Client: The target is an N-acetyltransferase domain-containing protein from Streptomyces: MTAMQTRHARPDDAAAVAGVHVRSWQVAFSGLVPQHYLDAMTPSREEPAWKTRIAAARWPALGVLVAETEAGIVGFAGFGPSEGIPAIAETGTLYAEPEVWGTGIGKQLMLATMATLERADYTQASNC

The starting nanobody, numbered sequentially, is: EVQLVESGGGLVQAGGSLRLSCVASGIPLFFNRIAWYRQPPGNERDWVATIILDRTNYADSVKGRFTVSRDNAKNTLYLQMNSLEPEDTATYYCWDGIYRIWGQGTLVTVSS

Backbone model:
Amino acid sequence: MTAMQTRHARPDDAAAVAGVHVRSWQVAFSGLVPQHYLDAMTPSREEPAWKTRIAAARWPALGVLVAETEAGIVGFAGFGPSEGIPAIAETGTLYAEPEVWGTGIGKQLMLATMATLERADYTQASNC
Amino acid sequence: EVQLVESGGGLVQAGGSLRLSCVASGIPLFFNRIAWYRQPPGNERDWVATIILDRTNYADSVKGRFTVSRDNAKNTLYLQMNSLEPEDTATYYCWDGIYRIWGQGTLVTVSS
């Protein structure tokens, strides 16, 4: 079993985060969206957007956590204010590499997200 | 590079209609939490509508008059605005919840 730690994402993590996002989507949504959209997703195409989001963090209210093992980043969770109701946090951006699904990494990321949000001024959190 | 570009704003008389478009480049729009916001002159940005998958939600002030839709083949989000009133005058923005990015906005002016 590989030890896993969670930490704040840094802008240099953007490539790894984009990779996790793309691979997770391609497996999770196969058969649920038109295939040409999944086939067009690439980590390099998403990387600049993830770098911007990671750099915009305002801890503890807005940020991205990564799950890291000796193999590298295998998951991440993004959170921030609900844009319709700023007092409510959104926690629905949680992704992991398909090969680590079912190993407890998603639960660990969610627990770390909730612990982080306890230090912010939200009244509640919602999972999209 | 990932961008959202709004279009379709303009001057319209009260009671009229407009359709705004938000075209995404550099990313597909499927399964993203996408929203429309507006910023009236001299005021804060207000939420208008959100779409996730096939679910839509609207601010009370626009229910029944505005409709959000998404065309996945064109990678485009739409906001159909009917029965426009002068209080709908604002710069309208598209927003994506995965990347938490904004478009540059499109101005809608509703005259009486």

Consultant: All structures and binding effects here are computed, not measured.

Client: What does G26→Y do in the binder's CDR1?

Consultant: Predicted binding is stronger, so Y26 stays. Glycine only grazes target R45, whereas tyrosine packs against it, probably offering the arginine a broad aromatic surface.

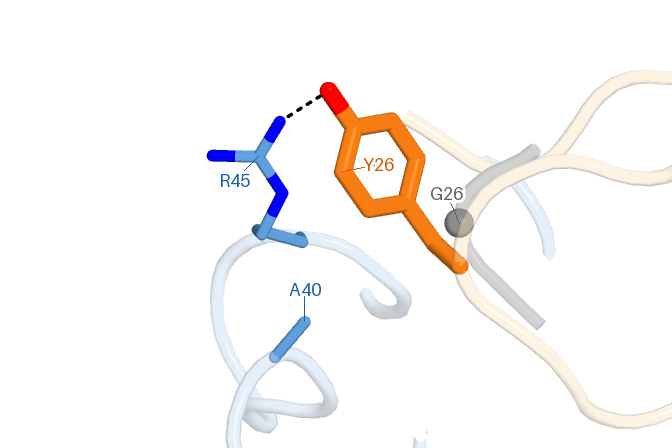
G26→Y near target A40 and R45, with the old side chain gray, the new orange and target residues blue. These views use one predicted model apiece and draw its polar contacts as dashes; the description keeps to bonds found in a majority of the models.

Client: And I27→A + N32→H, also in CDR1?

Consultant: The pair weakens predicted binding and is dropped. A27 loses isoleucine's faint contact with target E46, and position 32 trades brushing target W25 for brushing H21. Binder Y26 also leaves target R45, which may explain the cost.

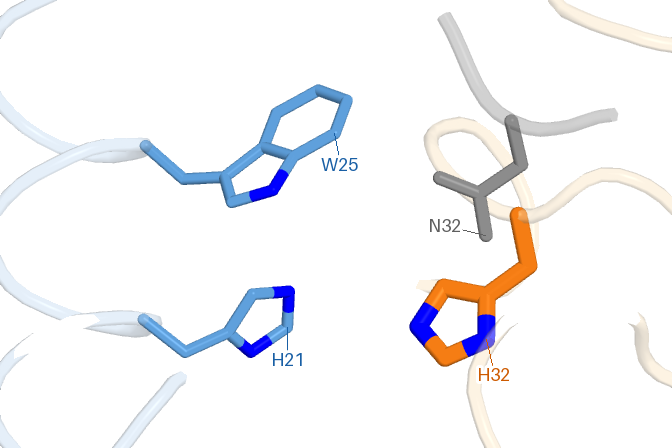
N32→H near target H21 and W25.

Client: What about T50→R in CDR2?

Consultant: This strengthens predicted binding and is carried forward. Threonine makes no lasting target contact, but the longer arginine hydrogen-bonds to the backbone of target E83. Its positive charge plausibly suits this acidic patch.

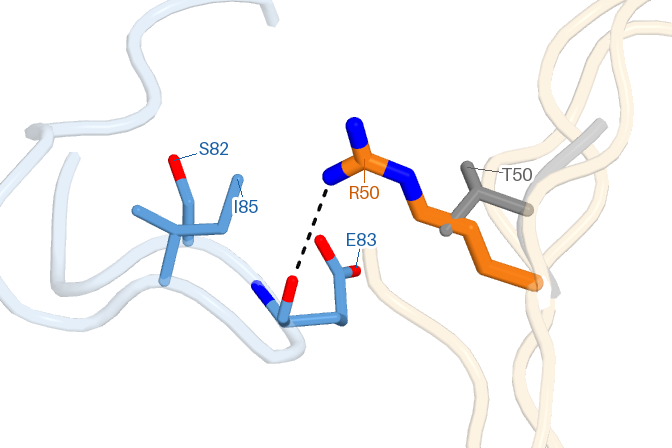
T50→R near target S82, E83 and I85.

Client: How does Y99→G fare in CDR3?

Consultant: Predicted binding is far weaker, so tyrosine stays. It packs against target H21, E46, A49 and W50 and hydrogen-bonds to E46. With glycine no reliable pose emerges, suggesting this side chain anchors the loop.

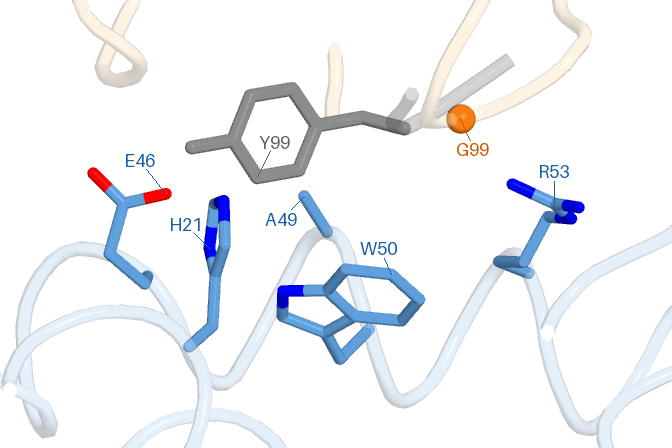
Y99→G near target H21, E46, A49, W50 and R53.

Client: What happens with Y26→G?

Consultant: The reversal gives weaker predicted binding, and Y26 is retained. Packing on target R45 gives way to glancing contacts with M41, R45 and E46. Binder R50 also loses its hydrogen bond to target E83.

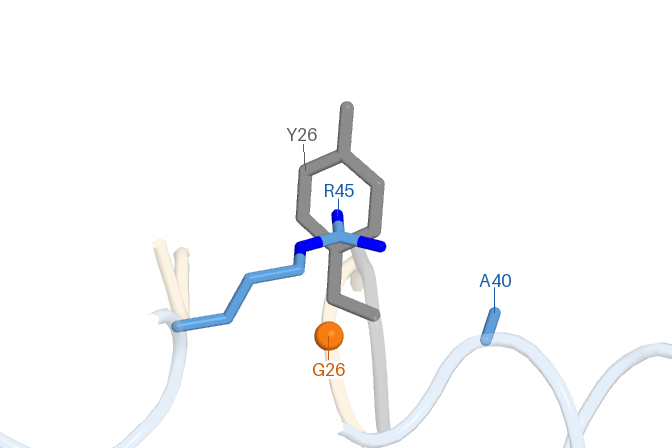
Y26→G near target A40 and R45.

Client: And I52→L + R100→F, in CDR2 and CDR3?

Consultant: Predicted binding is stronger, making this the best design so far. Leucine packs on target C128 as isoleucine does. Phenylalanine keeps contact with target R53 and L62, though not G80, and removes a positive charge beside R53, plausibly easing repulsion. Binder R50 swaps its hydrogen bond to target E83 for a salt bridge with E90. Neither substitution can be credited alone.

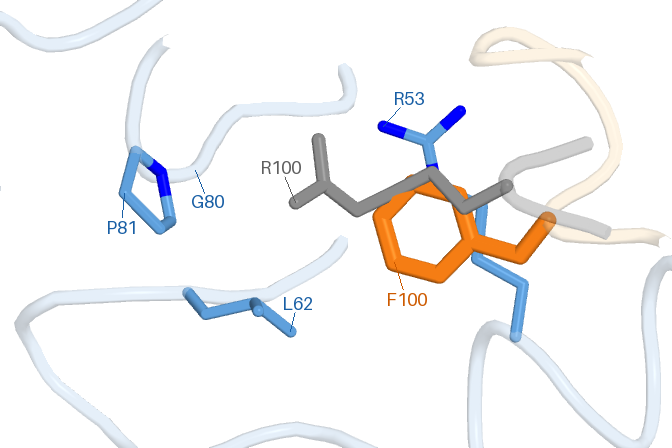
R100→F near target R53, L62, G80 and P81.

Client: What about Y99→H + F100→H?

Consultant: Together they give stronger predicted binding, and both are kept. H99 preserves the hydrogen bond to target E46 and the packing on E46, A49 and W50, but leaves H21. H100 gives up target L62 and hydrogen-bonds to R53, while binder I98 gains target H21 and W25. Compact polar rings seem to suit these charged neighbors.

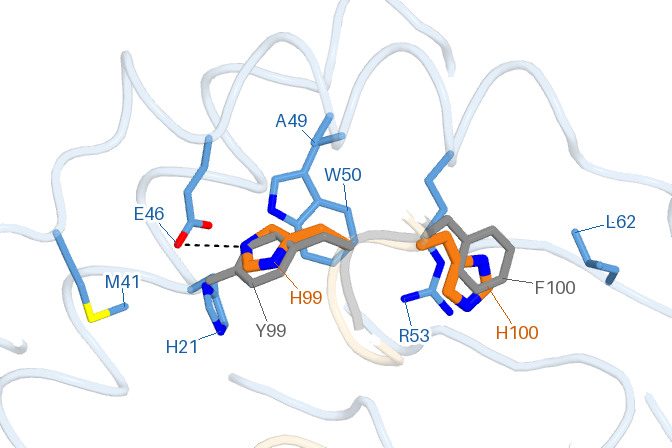
Y99→H + F100→H near target H21, M41, E46, A49, W50, R53 and L62.

Client: How does F31→Y + H100→F compare?

Consultant: It is weaker in predicted binding and is set aside. In CDR1, tyrosine covers the same target residues as phenylalanine: W25, F29, L32 and V33. F100 regains target L62 but cannot hydrogen-bond to R53 through its ring, a possible cause of the decline.

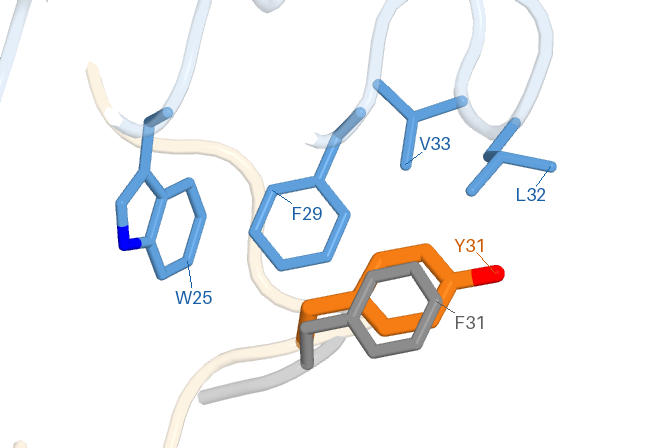
F31→Y near target W25, F29, L32 and V33.

Client: What does I101→F do in CDR3?

Consultant: Predicted binding becomes much weaker, so I101 remains. Isoleucine rests on target A49; phenylalanine also reaches T52 and R53, but the pose shifts. Binder V2 loses its backbone hydrogen bond with target R45, and binder Y26 its packing there. The ring may be too bulky.

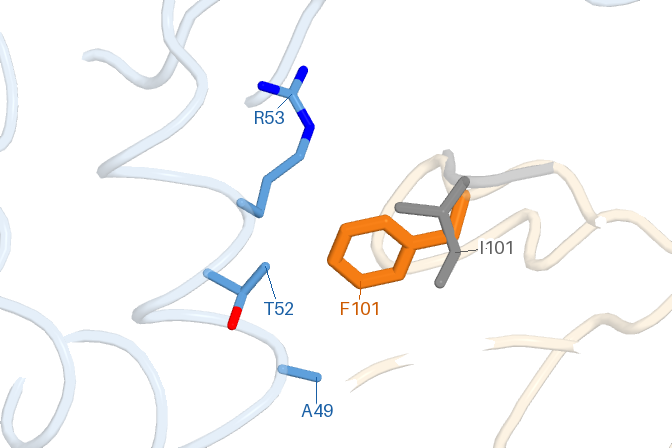
I101→F near target A49, T52 and R53, with the old binder laid onto the new pose.

Client: And P28→F + W95→M, in CDR1 and CDR3?

Consultant: This variant is discarded, with far weaker predicted binding. Proline fits against target W25, Y37 and M41, while phenylalanine meets Y37 and A40. Methionine hardly reaches target E83, where tryptophan packs. The binder shifts and V2 and Y26 lose target R45; either substitution could be responsible.

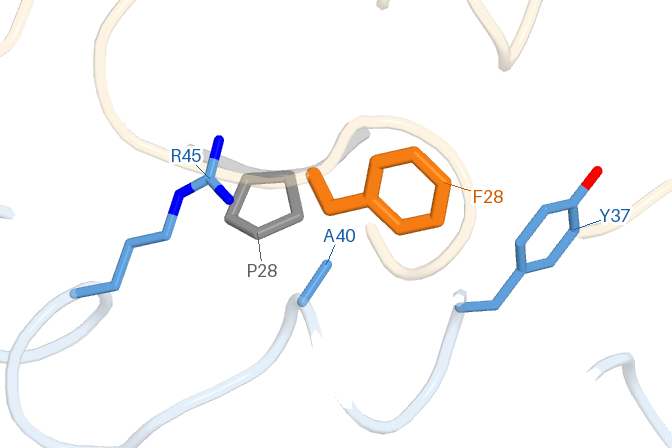
P28→F near target Y37, A40 and R45, with the old binder laid onto the new pose.

Client: What about F31→Y alone?

Consultant: Predicted binding is essentially unchanged, and F31 stays. Both rings pack on target W25, F29, L32 and V33, so the hydroxyl seems merely tolerated. That points to H100→F as the liability in the earlier pair.

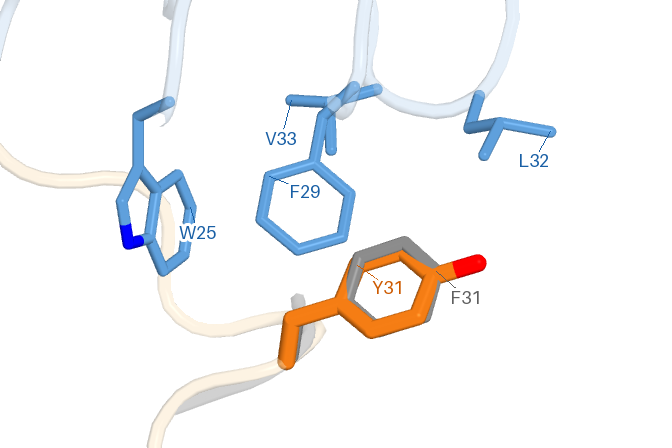
F31→Y alone, beside target W25, F29, L32 and V33.

Client: How does P28→K + L52→I turn out?

Consultant: Much weaker predicted binding rules it out. Lysine keeps only target Y37 of proline's partners, and I52 makes no stable contact where leucine meets target C128. Binder V2 and Y26 again lose target R45. Both variants replacing P28 share that loss, hinting that proline positions CDR1, though neither isolates it.

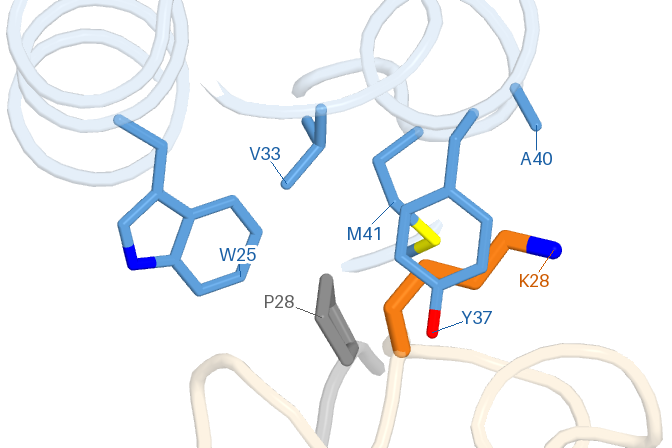
P28→K near target W25, V33, Y37, A40 and M41.

Client: And I34→L + H100→F?

Consultant: Predicted binding is weaker, leaving the best design so far unchanged. CDR1 position 34 has no persistent target contact with either residue. F100 again exchanges the hydrogen bond to target R53 for packing on L62, consistent with that bond mattering, although I34→L could act indirectly.

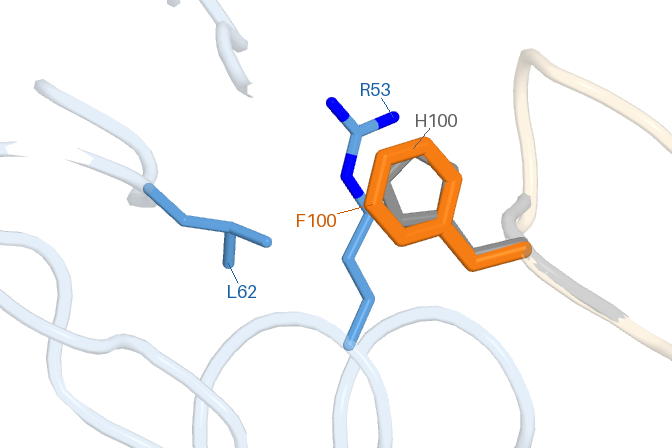
H100→F near target R53 and L62.

Client: What does Y26→D do?

Consultant: It makes predicted binding far weaker, so Y26 stays. Aspartate still packs on target R45 and even adds a salt bridge, so the contacts do not explain the drop. Charge pairing apparently cannot replace the ring here.

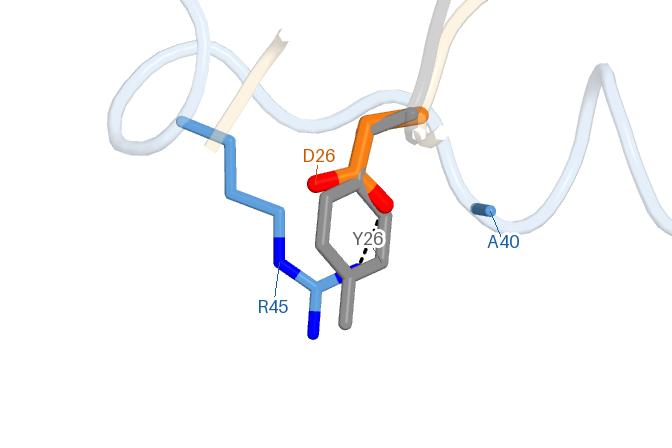
Y26→D near target A40 and R45.

Client: What about R33→I + G97→E, in CDR1 and CDR3?

Consultant: Predicted binding is much weaker, and neither is kept. Binder R33 forms salt bridges with target E83 and E90, while G97 skims target R53 and T93. The variant has no dependable pose. Removing a positive charge and adding a negative one plausibly both disfavor this acidic patch.

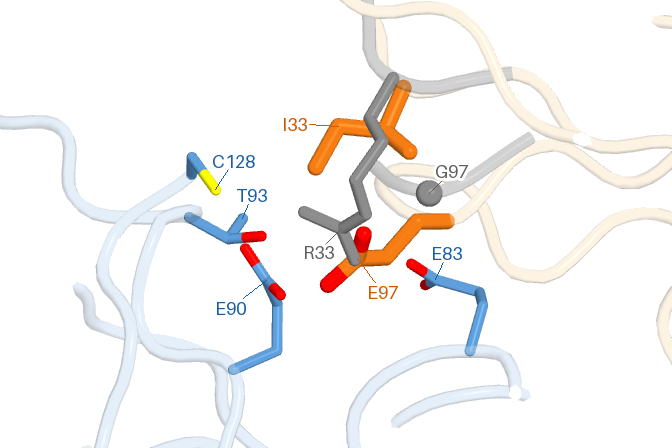
R33→I + G97→E near target E83, E90, T93 and C128, with the variant laid onto the earlier design's pose.

Client: And F31→A + G97→Q?

Consultant: This pair has weaker predicted binding and is not adopted. Alanine keeps target W25 and F29 but loses L32 and V33. Glutamine hydrogen-bonds to target T93 and, through its backbone, to R53. Lost hydrophobic coverage may outweigh those bonds, but the effects are not separated.

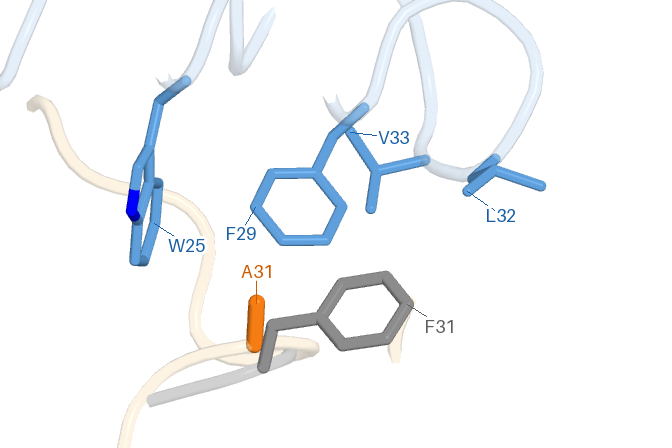
F31→A near target W25, F29, L32 and V33.

Client: Which design is best overall?

Consultant: The one carrying G26→Y + T50→R + I52→L + Y99→H + R100→H, with far stronger predicted binding than the start and a confidently modelled interface: EVQLVESGGGLVQAGGSLRLSCVASYIPLFFNRIAWYRQPPGNERDWVARILLDRTNYADSVKGRFTVSRDNAKNTLYLQMNSLEPEDTATYYCWDGIHHIWGQGTLVTVSS

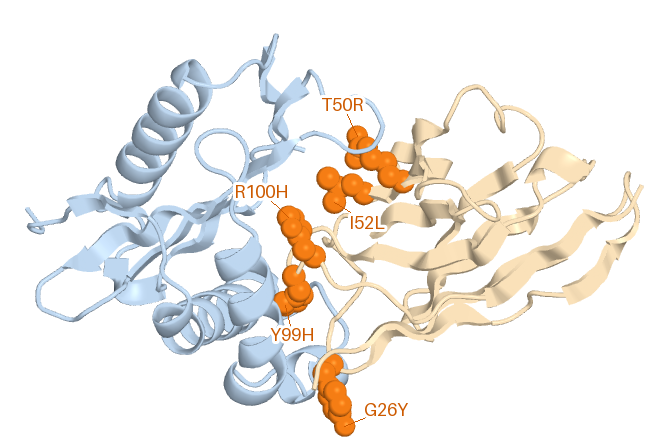
The final complex, with the target pale blue, the binder pale orange and side chains differing from the start as orange spheres.

Client: What does this target want from a binder?

Consultant: In CDR1, the predictions favor tyrosine at 26 against target R45, compact proline at 28 against W25, Y37 and M41, and an aromatic ring at 31 over the hydrophobic W25, F29, L32 and V33. Around acidic target E83 and E90, they favor arginines at binder 33 and 50, with W95 packing alongside and L52 on nearby target C128.

In CDR3, they favor hydrophobic I98 against target H21, W25 and W50, a hydrogen-bonding ring at 99 for E46, histidine at 100 for R53, and modest bulk at 101 over A49.

They disfavor glycine at binder 26 or 99, aspartate at 26 and phenylalanine at 101. On evidence from paired substitutions, they also disfavor replacing P28, shrinking F31 and making the binder more negative opposite the acidic patch.